# Fitting a nanobody to a YD repeat protein

The surface this nanobody covers runs across several strands of its target, the neighbouring loops and a hydrophobic patch on a helix. Exposed backbone, aromatic rings and charges of both signs all lie within reach. The target is a Prevotellaceae protein annotated as YD repeat (two copies), and this sequence may be just one domain of it.

Target: MTQEELKVEYDKYNTSSIFDSLKESVEAQIIVTEVYKGFYYEIIPYSFLRVGMRKGNPVKQFNRLKSTKNLYFYGFNDKKQIIEVREGCEIENQFDYQFLFYEKDMFKSLIYNNGKILQNVSYCYQKKGNLVDKVLGKGRFGGREEYYFYDEDDKLQKIEVKQYDRIGQEAANLFYTIKYGPDGSIDTITKSTSMYEEIVYTEKKGELYPIKI

Starting nanobody: QVQLVESGGGLVQAGGSLRLSCAASGLTSPFNAMAWFRRAPGKEREFVAAILWVGGSTYYADSVKGRFTISRDHAKNTVSLQMNSLRPEDTAVYYCAATFGDDYKFPRIPHFYDYWGQGTRVTVSA

The two are predicted to dock like this:
Amino acid sequence: MTQEELKVEYDKYNTSSIFDSLKESVEAQIIVTEVYKGFYYEIIPYSFLRVGMRKGNPVKQFNRLKSTKNLYFYGFNDKKQIIEVREGCEIENQFDYQFLFYEKDMFKSLIYNNGKILQNVSYCYQKKGNLVDKVLGKGRFGGREEYYFYDEDDKLQKIEVKQYDRIGQEAANLFYTIKYGPDGSIDTITKSTSMYEEIVYTEKKGELYPIKI
Amino acid sequence: QVQLVESGGGLVQAGGSLRLSCAASGLTSPFNAMAWFRRAPGKEREFVAAILWVGGSTYYADSVKGRFTISRDHAKNTVSLQMNSLRPEDTAVYYCAATFGDDYKFPRIPHFYDYWGQGTRVTVSA
């Protein structure tokens, strides 16, 4: 799928009537909802850790909370797959929505803001049953393609990122390198561009890189 | 090839004003978002302000809200930061940052931005 084909897909899904229809059909399939204060499940490998965000905590009685801000609602279907993510916005009782549609060895992701405007369409391709191979995406003003590289033990080692600007031209590429400790847990995630290299995540004792949003 | 160059820093007395500018070069199209971050001596980078290029949505740190204004010039592909009612605690090196990322919920996060300038120093004396 090319960036031109992704643009066609983006335009296809970018209406409020399509949002309303998708929301209705997806929510009819939700069996269980889990609620977290802050993000918890990463739909794309390390998507939040790569930007230094802190993992959230479970909420058992969300109706006792005074705010919907920074709440994440994960809706699961009868196959225990996440099909909807609602994220509480800065504005009370408003949400961004992500819808997930699963097929053999791939899923499609659609992200809408609280105004029902499509922010992103992405196609996540998998290999060896459940390893992410590539993610091909088109946002409102650009495109992003990610390629995933594993070692012989199927541990993710590197993510290469191709970025496309508003007119579809290739912008600067970047990559993430994942290093593991002796016990197999993540030690660091390092971001590399043509201009710099920096650690964006470290699992050192009790330390996550918190950035207030 | 893509470069961000900050200007407009300097020494100013408390209560004064400065205007920072950031010029982007080597582009075929504008960035999707641009931002200002600052680093005071001995501290980590702190978000100051961000602007989305289309639609013009703006974001501010609470510490600068109402005193600082971020703005853009589409024709010159520049972003500016008007800093009014300056305080000694605003003393820092101010960095321009930019990205082609389209996830507006991350504009406060430094790791969201892929391009950075070298910084311009602002000193606010008592």
């Amino acid at each position: 799928m090319t960036q031109e084909e992704l643009k066609v897909e983006y335009d296809k899904y970018n209406t409020s009537s399509i949002f309303d229809s998708l929301k209705e059909s997806v929510e009819a399939q939700i069996i269980v909802t889990e609620v977290y204060k802050g993000f918890y499940y990463e739909i794309i490998p390390y998507s939040f850790l790569r930007v230094g965000m802190r993992k959230g905590n479970p909420v058992k009685q969300f109706n006792r909370l005074k705010s919907t801000k920074n709440l994440y609602f994960y809706g699961f279907n009868d196959k225990k797959q996440i099909i909807e993510v609602r994220e509480g916005c800065e504005i009370e009782n408003q949400f961004d929505y992500q819808f997930l549609f699963y097929e053999k060895d791939m899923f499609k992701s659609l992200i809408y803001n609280n105004g029902k405007i499509l922010q992103n369409v992405s196609y996540c391709y998998q290999k060896k049953g459940n390893l992410v191979d590539k993610v091909l995406g088109k946002g409102r003003f650009g495109g992003r393609e990610e390629y995933y590289f594993y070692d012989e033990d199927d541990k993710l080692q590197k993510i290469e990122v191709k970025q496309y600007d508003r007119i579809g031209q290739e912008a600067a590429n970047l990559f993430y390198t994942i290093k593991y400790g002796p016990d197999g847990s993540i030690d660091t995630i390092t971001k590399s561009t043509s201009m710099y290299e920096e650690i964006v995540y470290t699992e050192k004792k009790g330390e996550l890189y918190p950035i207030k949003i | 090839q893509v470069q961000l160059v900050e200007s407009g820093g300097g020494l100013v007395q408390a209560g004064g004003s400065l205007r920072l500018s950031c010029a982007a070069s080597g582009l075929t199209s504008p960035f999707n978002a641009m931002a200002w971050f600052r680093r005071a001596p001995g501290k980590e980078r702190e978000f100051v302000a961000a602007i989305l290029w289309v639609g013009g949505s703006t974001y501010y740190a609470d510490s600068v809200k109402g005193r600082f204004t971020i703005s853009r010039d589409h024709a010159k592909n520049t972003v500016s930061l008007q800093m009014n009612s300056l305080r000694p605690e605003d003393t820092a090196v101010y960095y321009c940052a930019a990205t082609f990322g389209d996830d507006y919920k991350f504009p406060r996060i430094p790791h969201f931005y892929d391009y950075w300038g070298q910084g311009t120093r602002v000193t606010v004396s008592a």

Numbering is sequential along each chain and follows no antibody scheme. All structures and binding changes here are computed by a model, and none is measured.

The nanobody's third binding loop, CDR3, supplies most of the contacts, helped by CDR1, CDR2 and the framework. Each mutant is made from, and compared with, the best design so far, called the baseline.

## V54A

What does trimming a CDR2 valine do? V54A is predicted to leave binding about the same. Alanine rests against the target's Phe141 as valine does, so the extra methyl groups seem dispensable. The starting design remains the baseline.

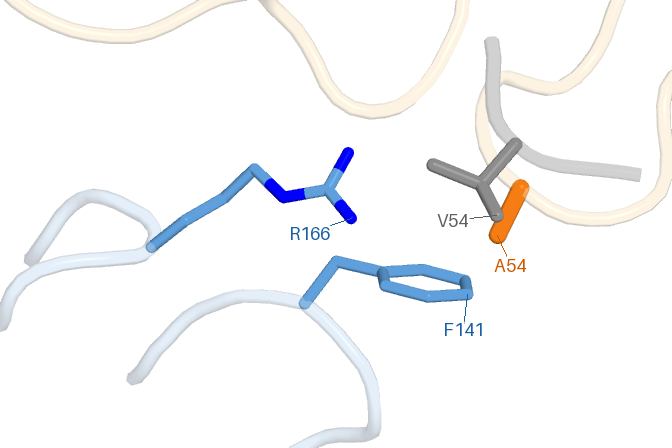
V54A beside the target's Phe141 and Arg166, with the old side chain gray, the new one orange and target residues blue. Each close-up shows one of several predicted models, with close polar atoms joined by dashes; the description keeps to bonds found in a majority of the models.

## G101R

How does arginine fare in place of a CDR3 glycine? G101R is predicted to strengthen binding and becomes the baseline. Glycine has no lasting target contact, whereas arginine sits near the target's Arg144.

Elsewhere, the binder's Tyr113 and Asp114 lose hydrogen bonds to the target's Tyr196 and Gln163, respectively, and its Tyr115 stops packing against the target's Ala172. Since like charges normally repel, these contacts do not explain the gain.

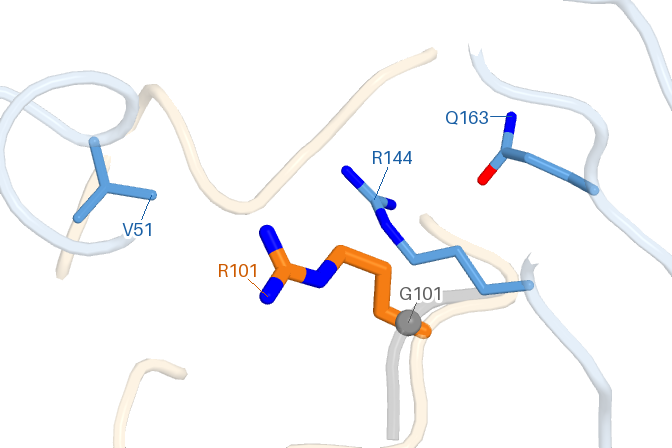
G101R with the target's Val51, Arg144 and Gln163.

## S29Q

Does a longer polar side chain matter in CDR1? S29Q makes little predicted difference and is not kept. Serine's hydrogen bond to the target's Asp165 gives way to glutamine packing along Asp165, Arg166 and Ile167, while the binder's Tyr115 settles back against the target's Ala172. The trade may be roughly even.

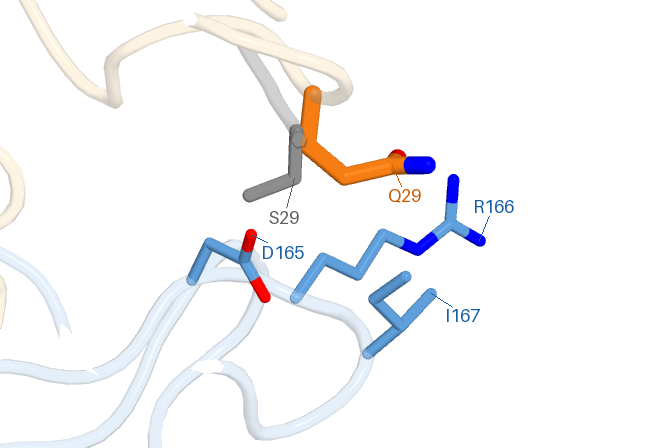
S29Q near the target's Asp165, Arg166 and Ile167, with the old binder overlaid on the new pose.

## R101Y

What if the binder's Arg101 becomes aromatic? The R101Y mutant is predicted to bind worse, so arginine stays. Tyrosine lies against the target's Arg144 and removes the close pairing of positive charges. That looks favorable on paper, and the contacts leave the loss unexplained.

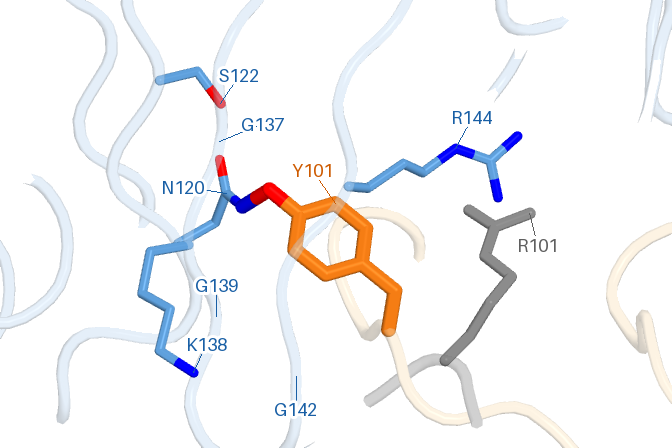
R101Y among target residues including Asn120, Lys138, Gly139 and Arg144.

## Y113N

What happens when a small amide replaces a ring late in CDR3? Y113N brings a predicted loss and is dropped. The backbone hydrogen bond to the target's Lys191 survives, but the binder's Phe106 loses contact with the target's Phe48. The tyrosine may help shape the loop, which would account for an effect at a distance.

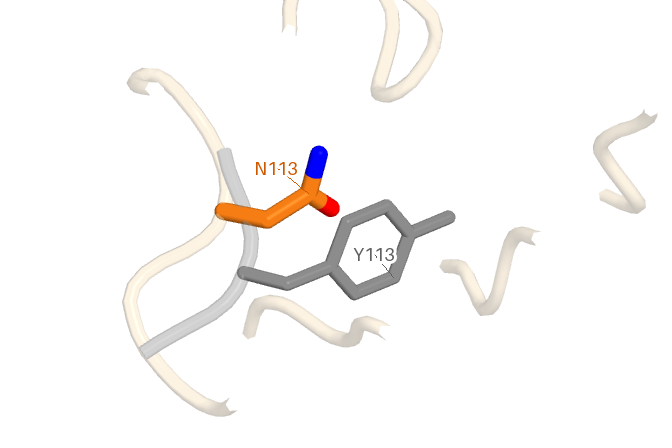
Y113N, with no target residue near enough to draw.

## Y113K

And lysine at the same position? Y113K is predicted to weaken binding sharply, and tyrosine is retained. The model cannot place this mutant reliably, so the fate of the backbone bond to the target's Lys191 is unknown. Losing the ring may again unsettle CDR3, perhaps compounded by a positive charge near that target lysine.

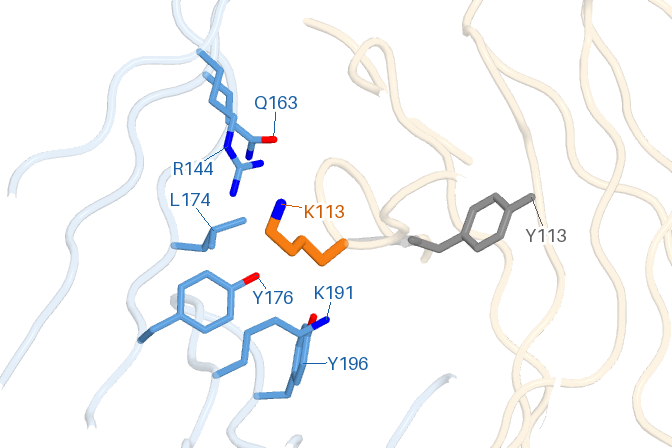
Y113K with the target's Arg144, Gln163, Leu174, Tyr176, Lys191 and Tyr196.

## D102G

How much does the side chain of CDR3's Asp102 matter? Predicted binding holds roughly steady with D102G, which is not adopted. Aspartate sits against the target's Gly139, while glycine only grazes the target's Gln119 and Asn120. New packing between the binder's Tyr104 and the target's Ser47 may compensate.

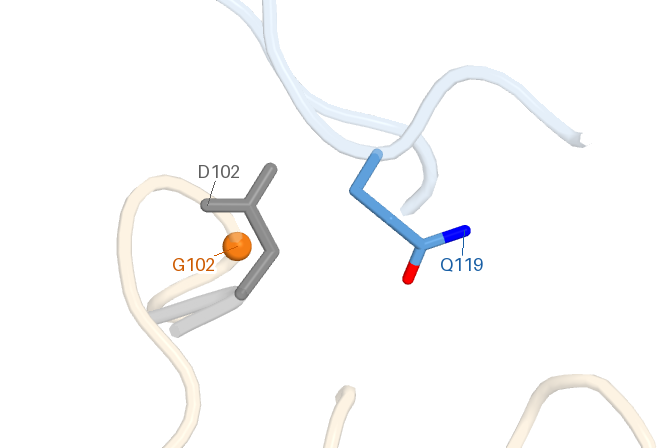
D102G near the target's Gln119, with the old binder superimposed on the new pose.

## D103Y

What about tyrosine for the next aspartate along? D103Y is predicted to boost binding and joins G101R in the baseline. Aspartate has no stable partner here, but tyrosine lies against Ile111, Gln119 and Asn120 on the target's strands. A broad ring can cover both a hydrophobic side chain and flat amide groups.

The binder's Asp102 also gains backbone-to-backbone hydrogen bonds with the target's Arg140 and Phe141, and the binder's Asn32 bonds to the backbone of that same Phe141. The ring plausibly anchors CDR3 where these bonds can form.

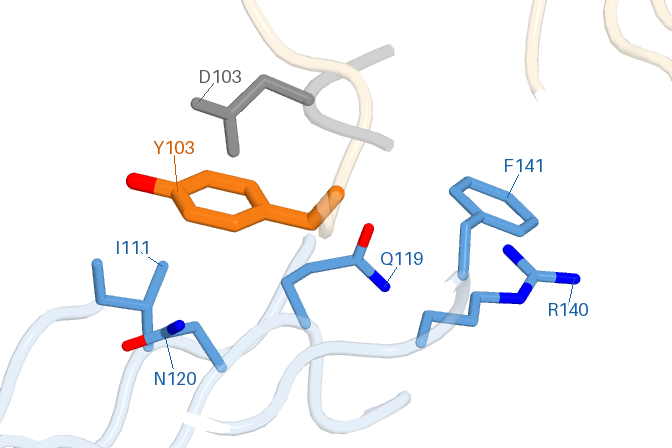
D103Y with the target's Ile111, Gln119, Asn120, Arg140 and Phe141.

## P30S

Does exchanging CDR1's rigid proline for serine register? P30S is predicted to bind about as well as the baseline, which stands. Proline only brushes the target's Arg166, and serine finds no regular partner. The binder's Phe100 picks up contact with the target's Gln163, while the binder's His111 loses its hydrogen bond to the target's Glu198.

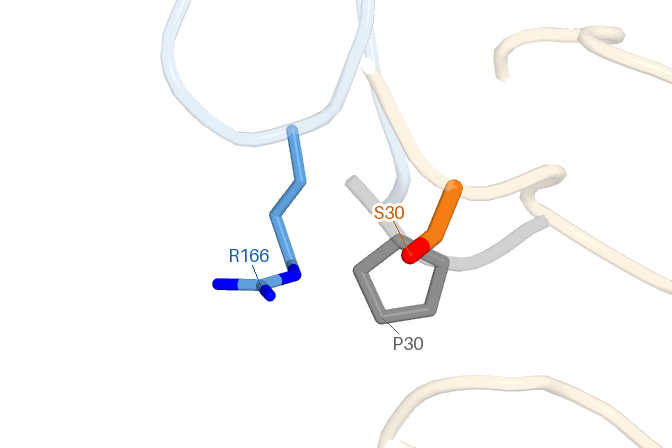
P30S beside the target's Arg166.

## I109N

What follows when a hydrophobic CDR3 residue turns polar? I109N yields no clear predicted change and is set aside. Isoleucine nestles against the target's Val51 and Ile211, whereas asparagine hydrogen bonds to the Val51 backbone, possibly offsetting the lost packing.

Meanwhile, the binder's Phe100 swaps the target's Asp165 for Gln163, and the binder's Thr28 loses its hydrogen bond to the target's Gln169.

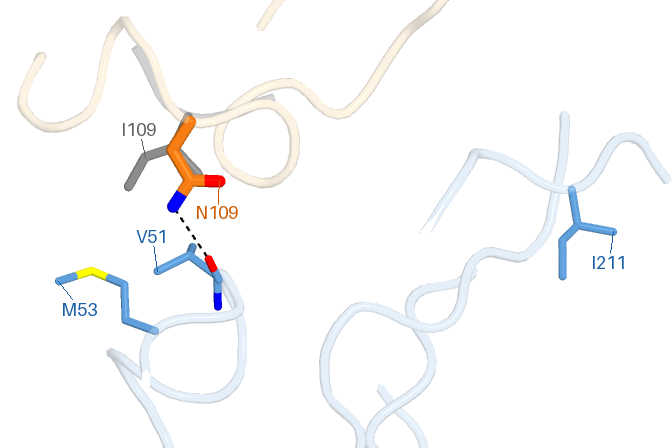
I109N with the target's Val51, Met53 and Ile211.

## R101S

How does a small polar residue do at binder position 101? R101S produces a large predicted loss and is discarded. In the current baseline, arginine packs against the target's Arg144 despite their shared charge, while serine scarcely reaches the target's Gln163.

The binder's Asp102 also loses its backbone bonds to the target's Arg140 and Phe141 and its contact with Gly142. Arginine may brace this stretch of CDR3, though the earlier tyrosine mutant suggests that merely touching Arg144 is not enough.

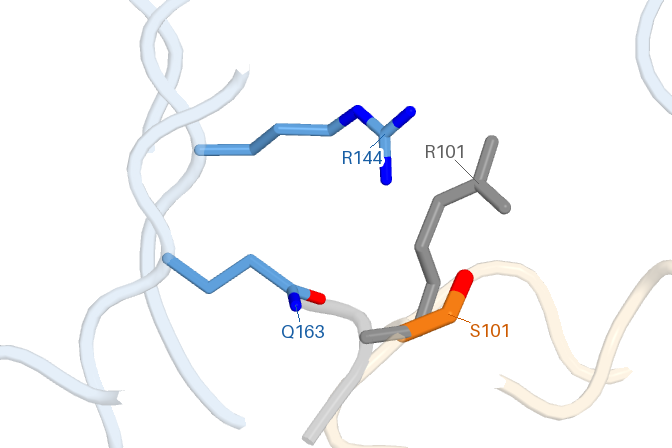
R101S with the target's Arg144 and Gln163.

## Y103N

What does asparagine do in place of the binder's Tyr103? Y103N is predicted to diminish binding, so the ring stays. Packing against the target's Ile111, Gln119 and Asn120 disappears, and the binder's Asp102 again lets go of the target's Arg140 and Phe141 backbone and of Gly142. Both aspartate and neutral asparagine trail tyrosine, suggesting that its benefit comes from the ring's packing more than from removing a charge.

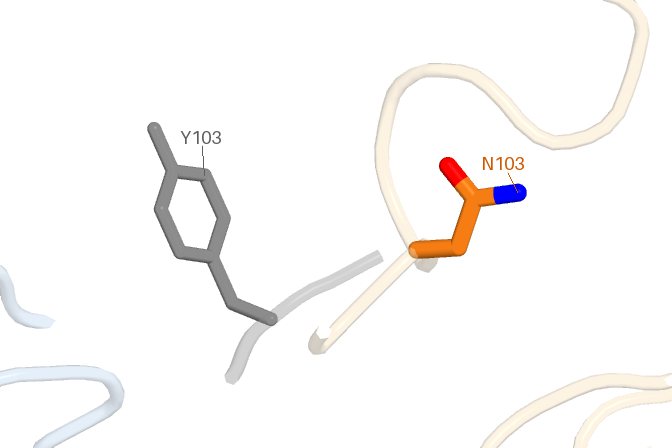
Y103N, with the old binder overlaid on the new pose and no target residue close enough to show.

## F106Y

Does adding a hydroxyl to CDR3's Phe106 change things? F106Y is predicted to be roughly neutral and is not carried forward. The ring keeps the target's Phe48 but trades Val51 and Met53 for packing and a hydrogen bond with Glu87. The binder's Lys105 gains a salt bridge to the target's Asp96, so polar gains may balance hydrophobic losses.

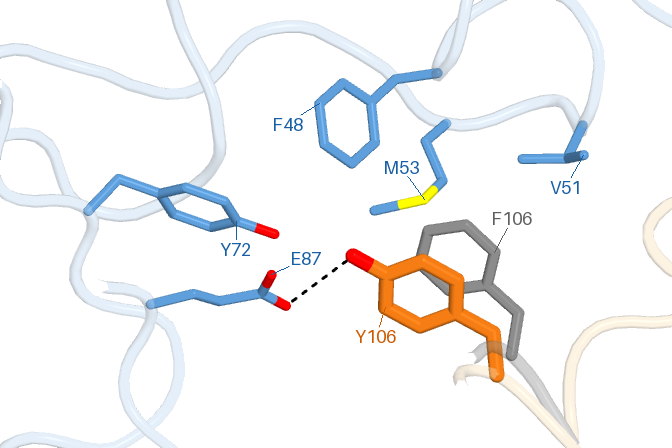
F106Y among the target's Phe48, Val51, Met53, Tyr72 and Glu87.

## T28Q

What if glutamine replaces CDR1's Thr28? With T28Q, predicted binding hardly moves, and the baseline is unchanged. Threonine hydrogen bonds to the target's Gln169, which glutamine only skims. That bond appears to contribute little.

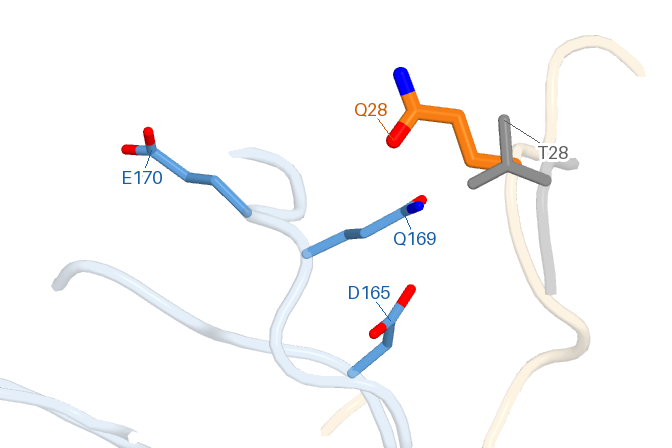
T28Q near the target's Asp165, Gln169 and Glu170.

## R101G

What does restoring glycine at binder position 101 do with Tyr103 present? The R101G mutant is predicted to bind far worse and is rejected. Contact with the target's Arg144 vanishes, and the binder's Asp102 loses the same backbone bonds and packing as with serine. The binder's Tyr113 regains its backbone bond to the target's Tyr196, apparently too little to compensate. Tyr103 alone seems unable to hold the backbone pairing in place.

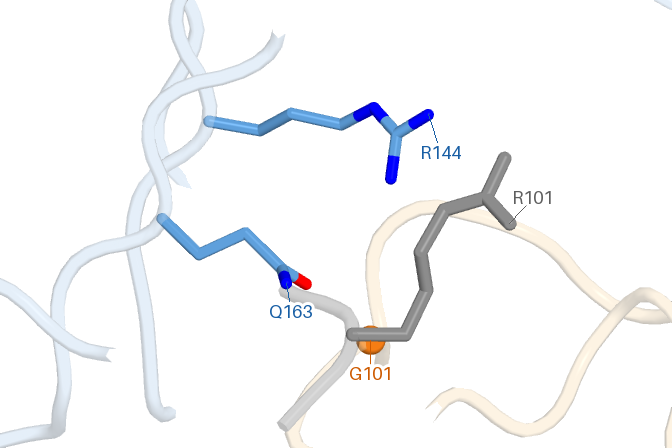
R101G with the target's Arg144 and Gln163.

## G101R/D103Y and what the target wants

The best design overall is G101R/D103Y. It is predicted to bind far better than the starting nanobody, with moderate confidence in the modelled interface.

Final nanobody: QVQLVESGGGLVQAGGSLRLSCAASGLTSPFNAMAWFRRAPGKEREFVAAILWVGGSTYYADSVKGRFTISRDHAKNTVSLQMNSLRPEDTAVYYCAATFRDYYKFPRIPHFYDYWGQGTRVTVSA

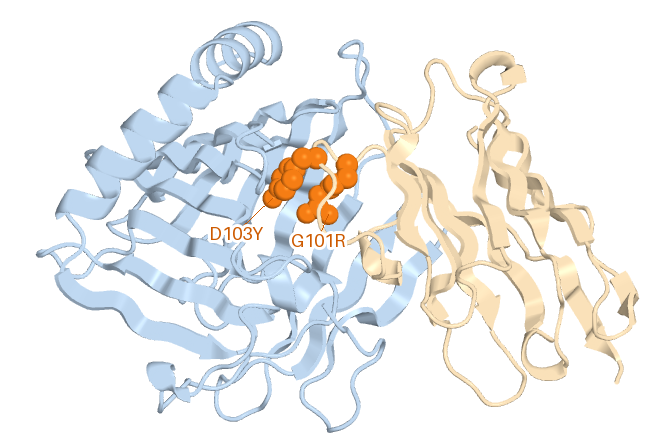
The final complex, with the target pale blue, the binder pale orange and the G101R/D103Y side chains as orange spheres.

The predictions favor a CDR3 that pairs its backbone with the target's Arg140 and Phe141, supported on either side. At binder position 101 they prefer arginine to glycine, serine or tyrosine, despite the target's nearby Arg144. At 103 they prefer a tyrosine ring covering the target's Ile111, Gln119 and Asn120. They also favor keeping the binder's Tyr113, possibly for loop shape.

Around this core, the target's Phe48 accepts either phenylalanine or tyrosine at binder position 106. Positions 28, 29, 30, 54 and 109 each tolerate the one substitution tried, as does 102, though only tested before Tyr103 is present. The salt bridges from the binder's Arg45, Lys105 and Asp114 to the target's Glu198, Glu87 and Lys191, respectively, remain untested.

For predicted binding, the main things to avoid are glycine or serine at binder position 101 and lysine at 113, followed by tyrosine at 101, asparagine at 113 and short polar side chains at 103.